# Substitutions in a minibinder against RecX

The target is the regulatory protein RecX from Actinomycetes.

Target sequence: MSVQGPDPHERGRRITSEQLRTAVAAVEARSSGSSDLPPLAPEAHDAATAALRLLRHRPRSEHELRERLLGKDHTPDAVDEALGRVRVWGLLDDADFASEWVRGRRRRRGRSRGALERELREKGVAEVHIAGAVSDIDESDEHEHATELVRARLARRTAASRRDADLQGERRRLVAFLGRRGYPTGLAMTVVDAELAAQVSP

Starting binder: MDARLRRIALRAALEADTSGEASEILNRILDEEGLEGDEAFAFPETYARAKRAKRGLSEEEREELREILRRA

All structures and effects on binding described here are computed predictions, and none was measured.

## 1. Ala50→Phe

Ala50, in the binder's third helix, had no consistent contact with the target. The predicted effect of Ala50→Phe on binding was positive. The new ring lay against target Val27 and Glu28, probably covering nonpolar surface that a methyl group could not reach. This mutant became the working design.

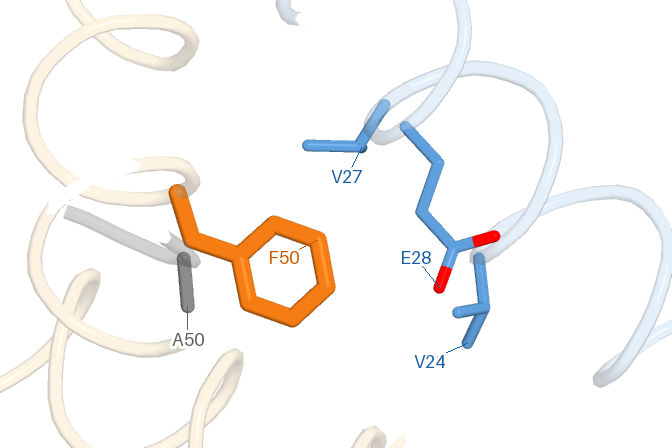
Ala50→Phe beside target Val24, Val27 and Glu28, with the old side chain gray, the new one orange and target residues blue. In every panel, a dashed line is a polar contact in that particular model; the discussion ignores those that don't recur across predictions.

## 2. Ala53→Asp

Binder Ala53, one turn further along, touched target Arg30 and Ser31. With aspartate there, predicted binding was essentially unchanged. Asp53 hydrogen-bonded to Ser31 but left Arg30, apparently an even trade, and alanine stayed.

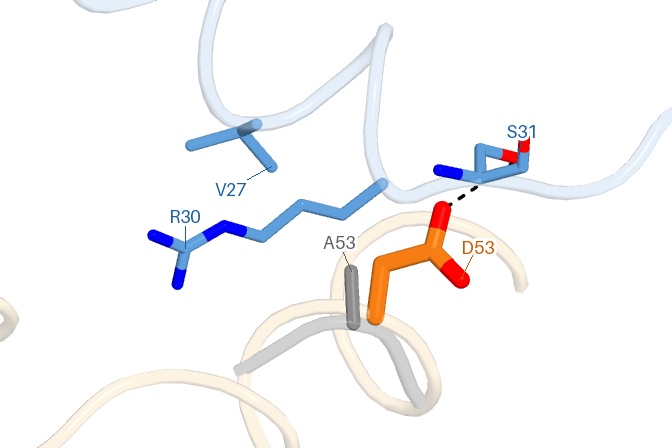
Ala53→Asp with target Val27, Arg30 and Ser31.

## 3. Ser19→Ala

Ser19, in the binder's second helix, rested on target Leu91, Leu92 and Asp96, with a backbone hydrogen bond to Asp96. Alanine raised predicted binding and was carried forward. It kept those contacts and added target Asp93, while binder Phe50 reached target Val24. The hydroxyl seemed dispensable, and alanine may have suited the helix better in this setting.

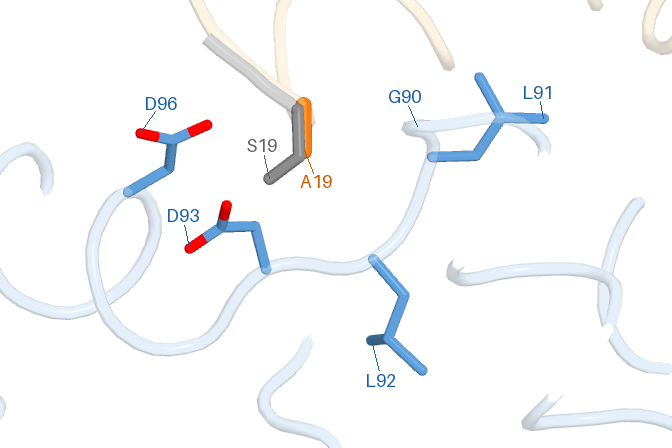
Ser19→Ala with target residues Gly90 to Asp93 and Asp96.

## 4. Asn27→Glu

Binder Asn27, also in the second helix, hydrogen-bonded to the backbone of target Leu52 and leaned on Arg56. The computed effect of Asn27→Glu was negative, so it was dropped. Glutamate still touched Arg56 but formed no salt bridge, and the backbone bond vanished. An amide can donate a hydrogen bond whereas a carboxylate cannot, which probably explained the loss.

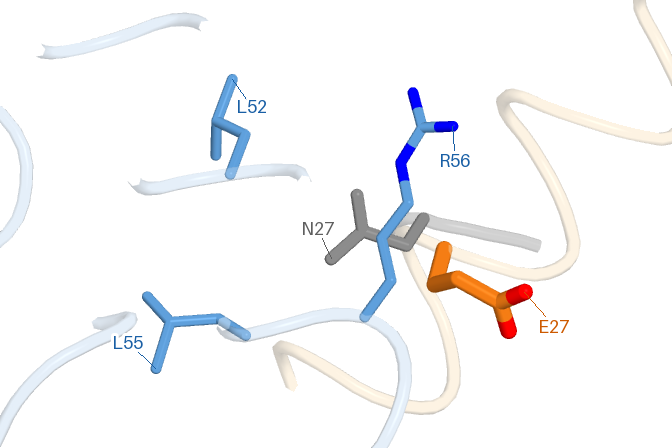
Asn27→Glu with target Leu52, Leu55 and Arg56.

## 5. Arg6→Asn

Arg6, in the binder's first helix, formed a salt bridge with target Glu28. If it became asparagine, binding would probably be compromised, and arginine was retained. Asn6 touched target Val24 and hydrogen-bonded to Glu28, but a neutral amide was likely a poor replacement for the charge pair. Binder Ser23 and Leu26 also lost touch with target Leu91.

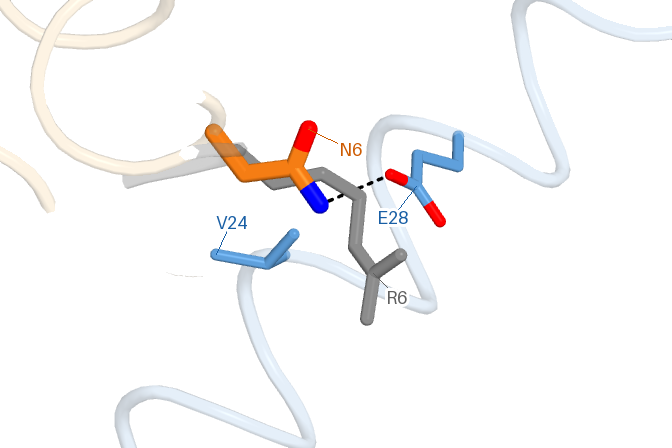
Arg6→Asn with target Val24 and Glu28.

## 6. Arg52→Ile

Binder Arg52, in the third helix, only grazed target Ser34. Isoleucine lowered predicted binding and was discarded. It found no lasting partner, and binder Phe41 lost target Thr49 and Leu52. The local contacts did not explain the decline.

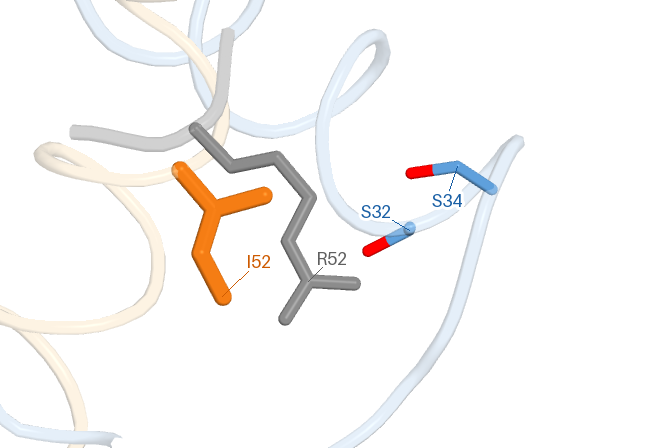
Arg52→Ile with target Ser32 and Ser34.

## 7. Arg6→Val/Leu26→Ala

Binder Arg6 paired with target Glu28, and Leu26, in the second helix, lay on target Leu91. The predicted effect of changing both was strongly negative, and neither substitution was kept. Val6 touched target Val24 with no salt bridge, Ala26 offered Leu91 a smaller surface, and binder Leu10 lost Val24. The missing charge pair fitted the Arg6→Asn result, but either substitution could have contributed.

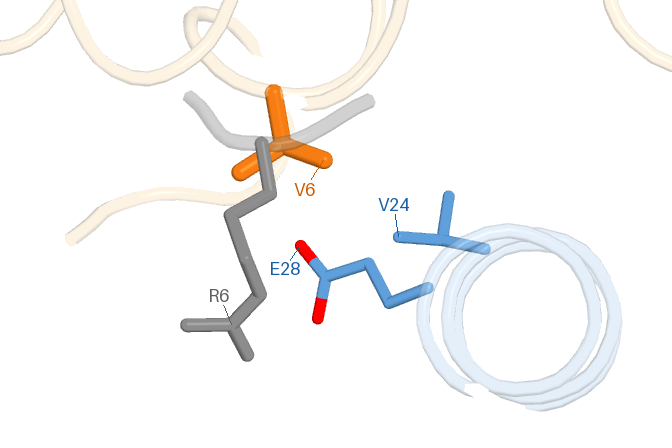
Arg6→Val with target Val24 and Glu28.

## 8. Phe41→Leu

Phe41, in the binder's third helix, nestled among target Leu40, His45, Ala48, Thr49, Leu52 and Trp89. With leucine instead, binding would probably be unaffected. Leu41 reached only His45, Ala48 and Trp89, suggesting that a smaller hydrophobic group covered the essential part of the patch. The working design kept phenylalanine.

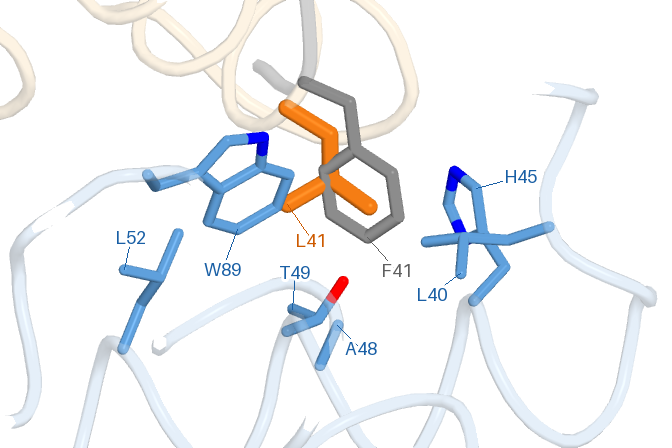
Phe41→Leu with target Leu40, His45, Ala48, Thr49, Leu52 and Trp89.

## 9. Thr18→Arg

Thr18, in the loop before the binder's second helix, touched target Asp96 and hydrogen-bonded to Glu100. Arginine sent predicted binding sharply down and was rejected. Despite those acidic partners, it held no stable contact, and neighboring Ala19 lost its packing against target Leu92, Asp93 and Asp96. A short polar residue probably seated this loop in a way that a long, flexible one could not.

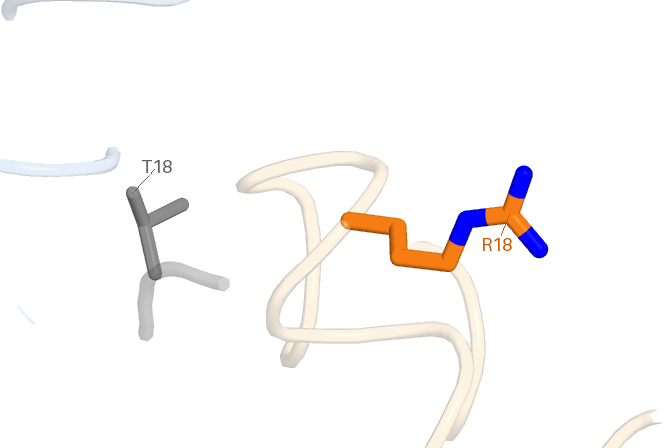
Thr18→Arg, with the old binder overlaid on the new pose and no target residue near enough to draw.

## 10. Leu57→Tyr/Leu65→Phe

Binder Leu57, in a loop, touched target Arg30, while Leu65, in the fourth helix, touched target Val27. The modelled effect of the pair was strongly negative, so both leucines stayed. Tyr57 added Val27 and a hydrogen bond to the backbone of target Ala26, and Phe65 added target Ala23. However, binder Phe50 lost target Val24 and binder Ala53 lost Val27. Together, the rings may have crowded a surface that was already covered.

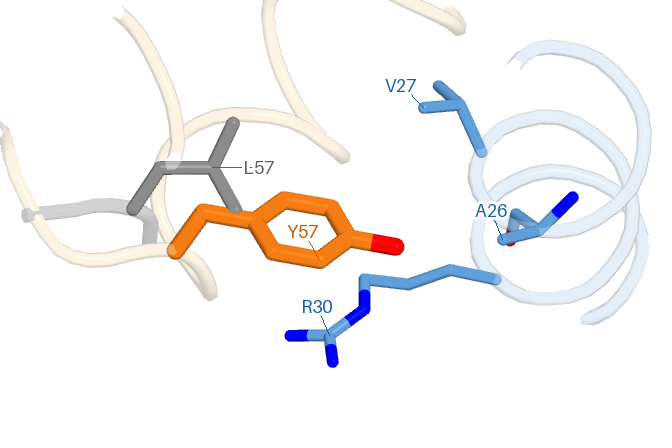
Leu57→Tyr with target Ala26, Val27 and Arg30.

## 11. Ser23→Asn

Ser23, in the binder's second helix, sat against target Leu91. With asparagine, binding was expected to remain much the same. The amide added a hydrogen bond to the Leu91 backbone, perhaps offset by the cost of shedding water, and binder Glu45 lost target Leu37. Serine stayed.

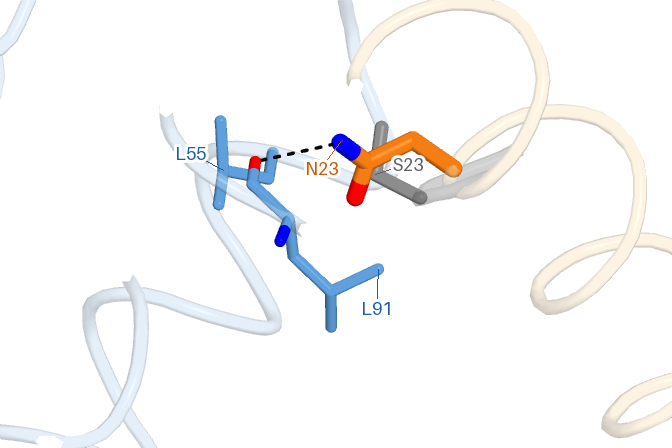
Ser23→Asn with target Leu55 and Leu91.

## 12. Pro44→Leu/Glu45→Asp

In the binder's third helix, Pro44 and Glu45 both touched target Trp89, and Glu45 also met Leu37 and formed a salt bridge with Arg85. The double substitution raised predicted binding and became the working design. Leu44 spanned target Leu52 and Trp89, while Asp45 kept Leu37 and the salt bridge and hydrogen-bonded to Trp89. Elsewhere, binder Ala48 reached target Val88, and Ala19 lost target Leu92 and Asp93. Fuller hydrophobic packing, a helix freed of proline or a better-placed carboxylate could each have helped, but neither substitution was tried alone.

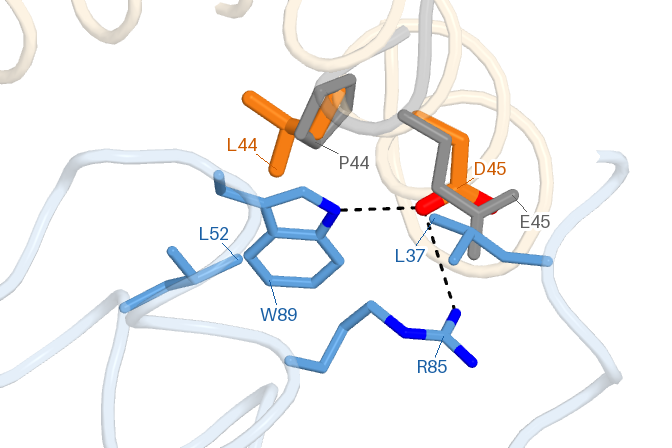
Pro44→Leu/Glu45→Asp with target Leu37, Leu52, Arg85 and Trp89.

## 13. Ala19→Ser/Leu57→Met

Binder Ala19 touched target Leu91 and bonded to Asp96 through its backbone, and Leu57 lay against target Arg30. The predicted effect of this pair was neutral, and it was not adopted. Ser19 preserved alanine's contacts, Met57 added target Val27, and binder Ile68 lost target Ala23. Both replacements were close in size to the originals, which may explain the tolerance.

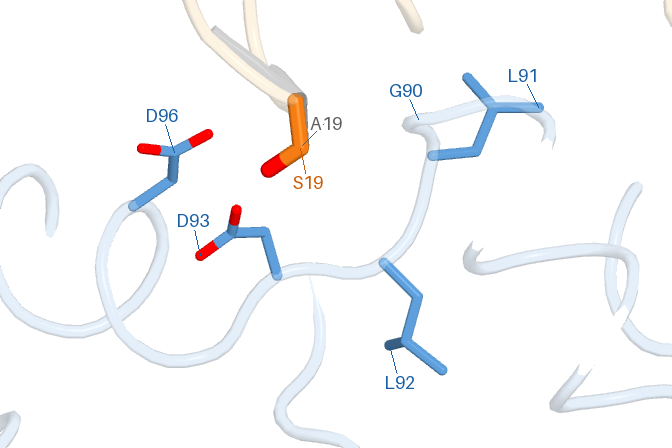
Ala19→Ser with target residues Gly90 to Asp93 and Asp96.

## 14. Leu65→Met

Binder Leu65 rested on target Val27. If methionine replaced it, binding would probably stay as it was. Met65 reached target Ala23 as well, but apparently did much the same hydrophobic job, and leucine remained.

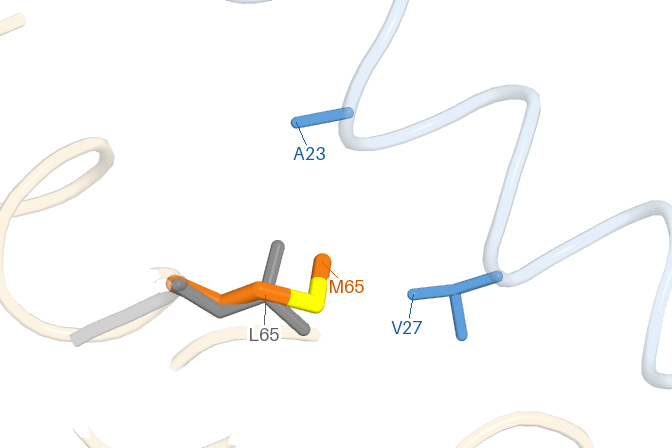
Leu65→Met with target Ala23 and Val27.

## 15. Leu26→Phe/Gly37→Tyr

Binder Leu26 touched target Leu91, while Gly37, in a loop, only brushed target His45. The two substitutions left predicted binding flat and were set aside. Phe26 shifted to target Leu52, and Tyr37 spread over target Thr49, Leu52 and Arg53. Giving up the flexible glycine or the original Leu91 contact may have cancelled the benefit of the added surface.

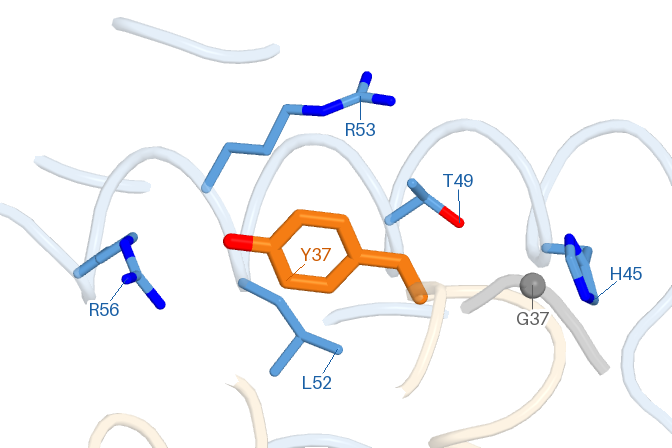
Gly37→Tyr with target His45, Thr49, Leu52, Arg53 and Arg56.

## 16. Ala19→Ser

Binder Ala19 still lay on target Leu91 and Asp96. The computed effect of restoring serine alone was neutral, and alanine was kept. Ser19 packed only against Leu91 but retained the backbone bond to Asp96. Alanine's earlier advantage therefore seemed to depend on context, perhaps on the Leu92 and Asp93 contacts that disappeared in mutant 12.

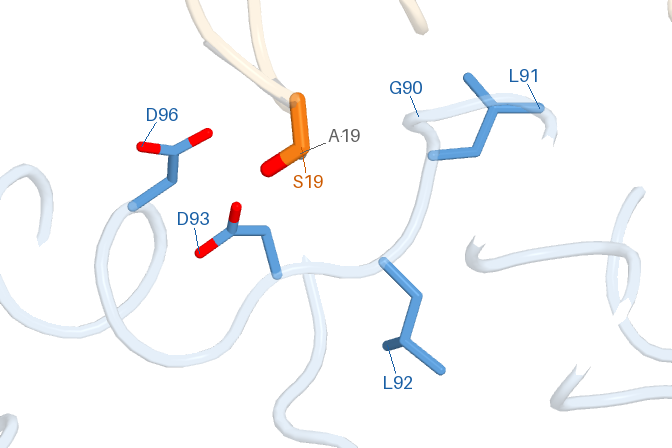
Ala19→Ser with target residues Gly90 to Asp93 and Asp96.

## The best design

Mutant 12 was the best overall, carrying Ser19→Ala/Pro44→Leu/Glu45→Asp/Ala50→Phe. It was predicted to bind far better than the starting binder, with a confidently modelled interface.

Final binder: MDARLRRIALRAALEADTAGEASEILNRILDEEGLEGDEAFAFLDTYARFKRAKRGLSEEEREELREILRRA

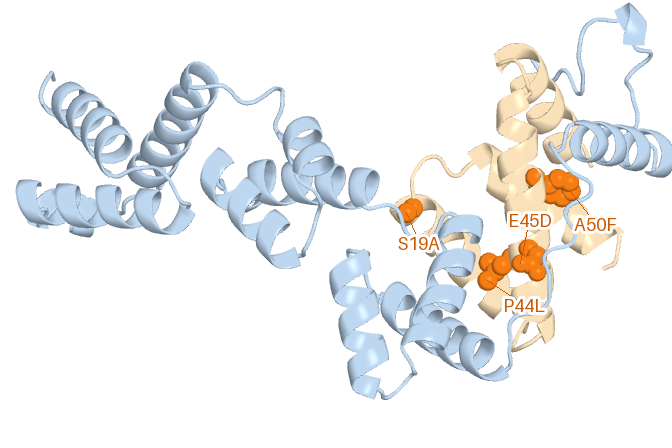
The final complex, with the target pale blue, the binder pale orange and the side chains changed from the start as orange spheres.

## What RecX wants from a binder

The predictions favored hydrophobic cover on two target surfaces. Along the helix from Leu20 to Glu28, that meant phenylalanine at binder position 50, flanked by aliphatic residues at 10, 65, 68 and 69. Around target Leu52 and Trp89, it meant phenylalanine or leucine at binder position 41, and Leu44 together with Asp45, whose carboxylate engaged target Arg85 and Trp89.

Among the binder's polar positions, they favored a positive charge at 6 facing target Glu28, an amide at 27, and threonine at 18 followed by a small residue at 19 against target Asp96. Binder Asp31 and Glu61 paired with target Arg56 and Arg30, although neither was varied.

The changes to avoid, on these predictions, were removing the charge at binder position 6, placing glutamate at 27, arginine at 18 or isoleucine at 52, and putting aromatic rings at both 57 and 65. Extra contacts alone often brought no predicted gain.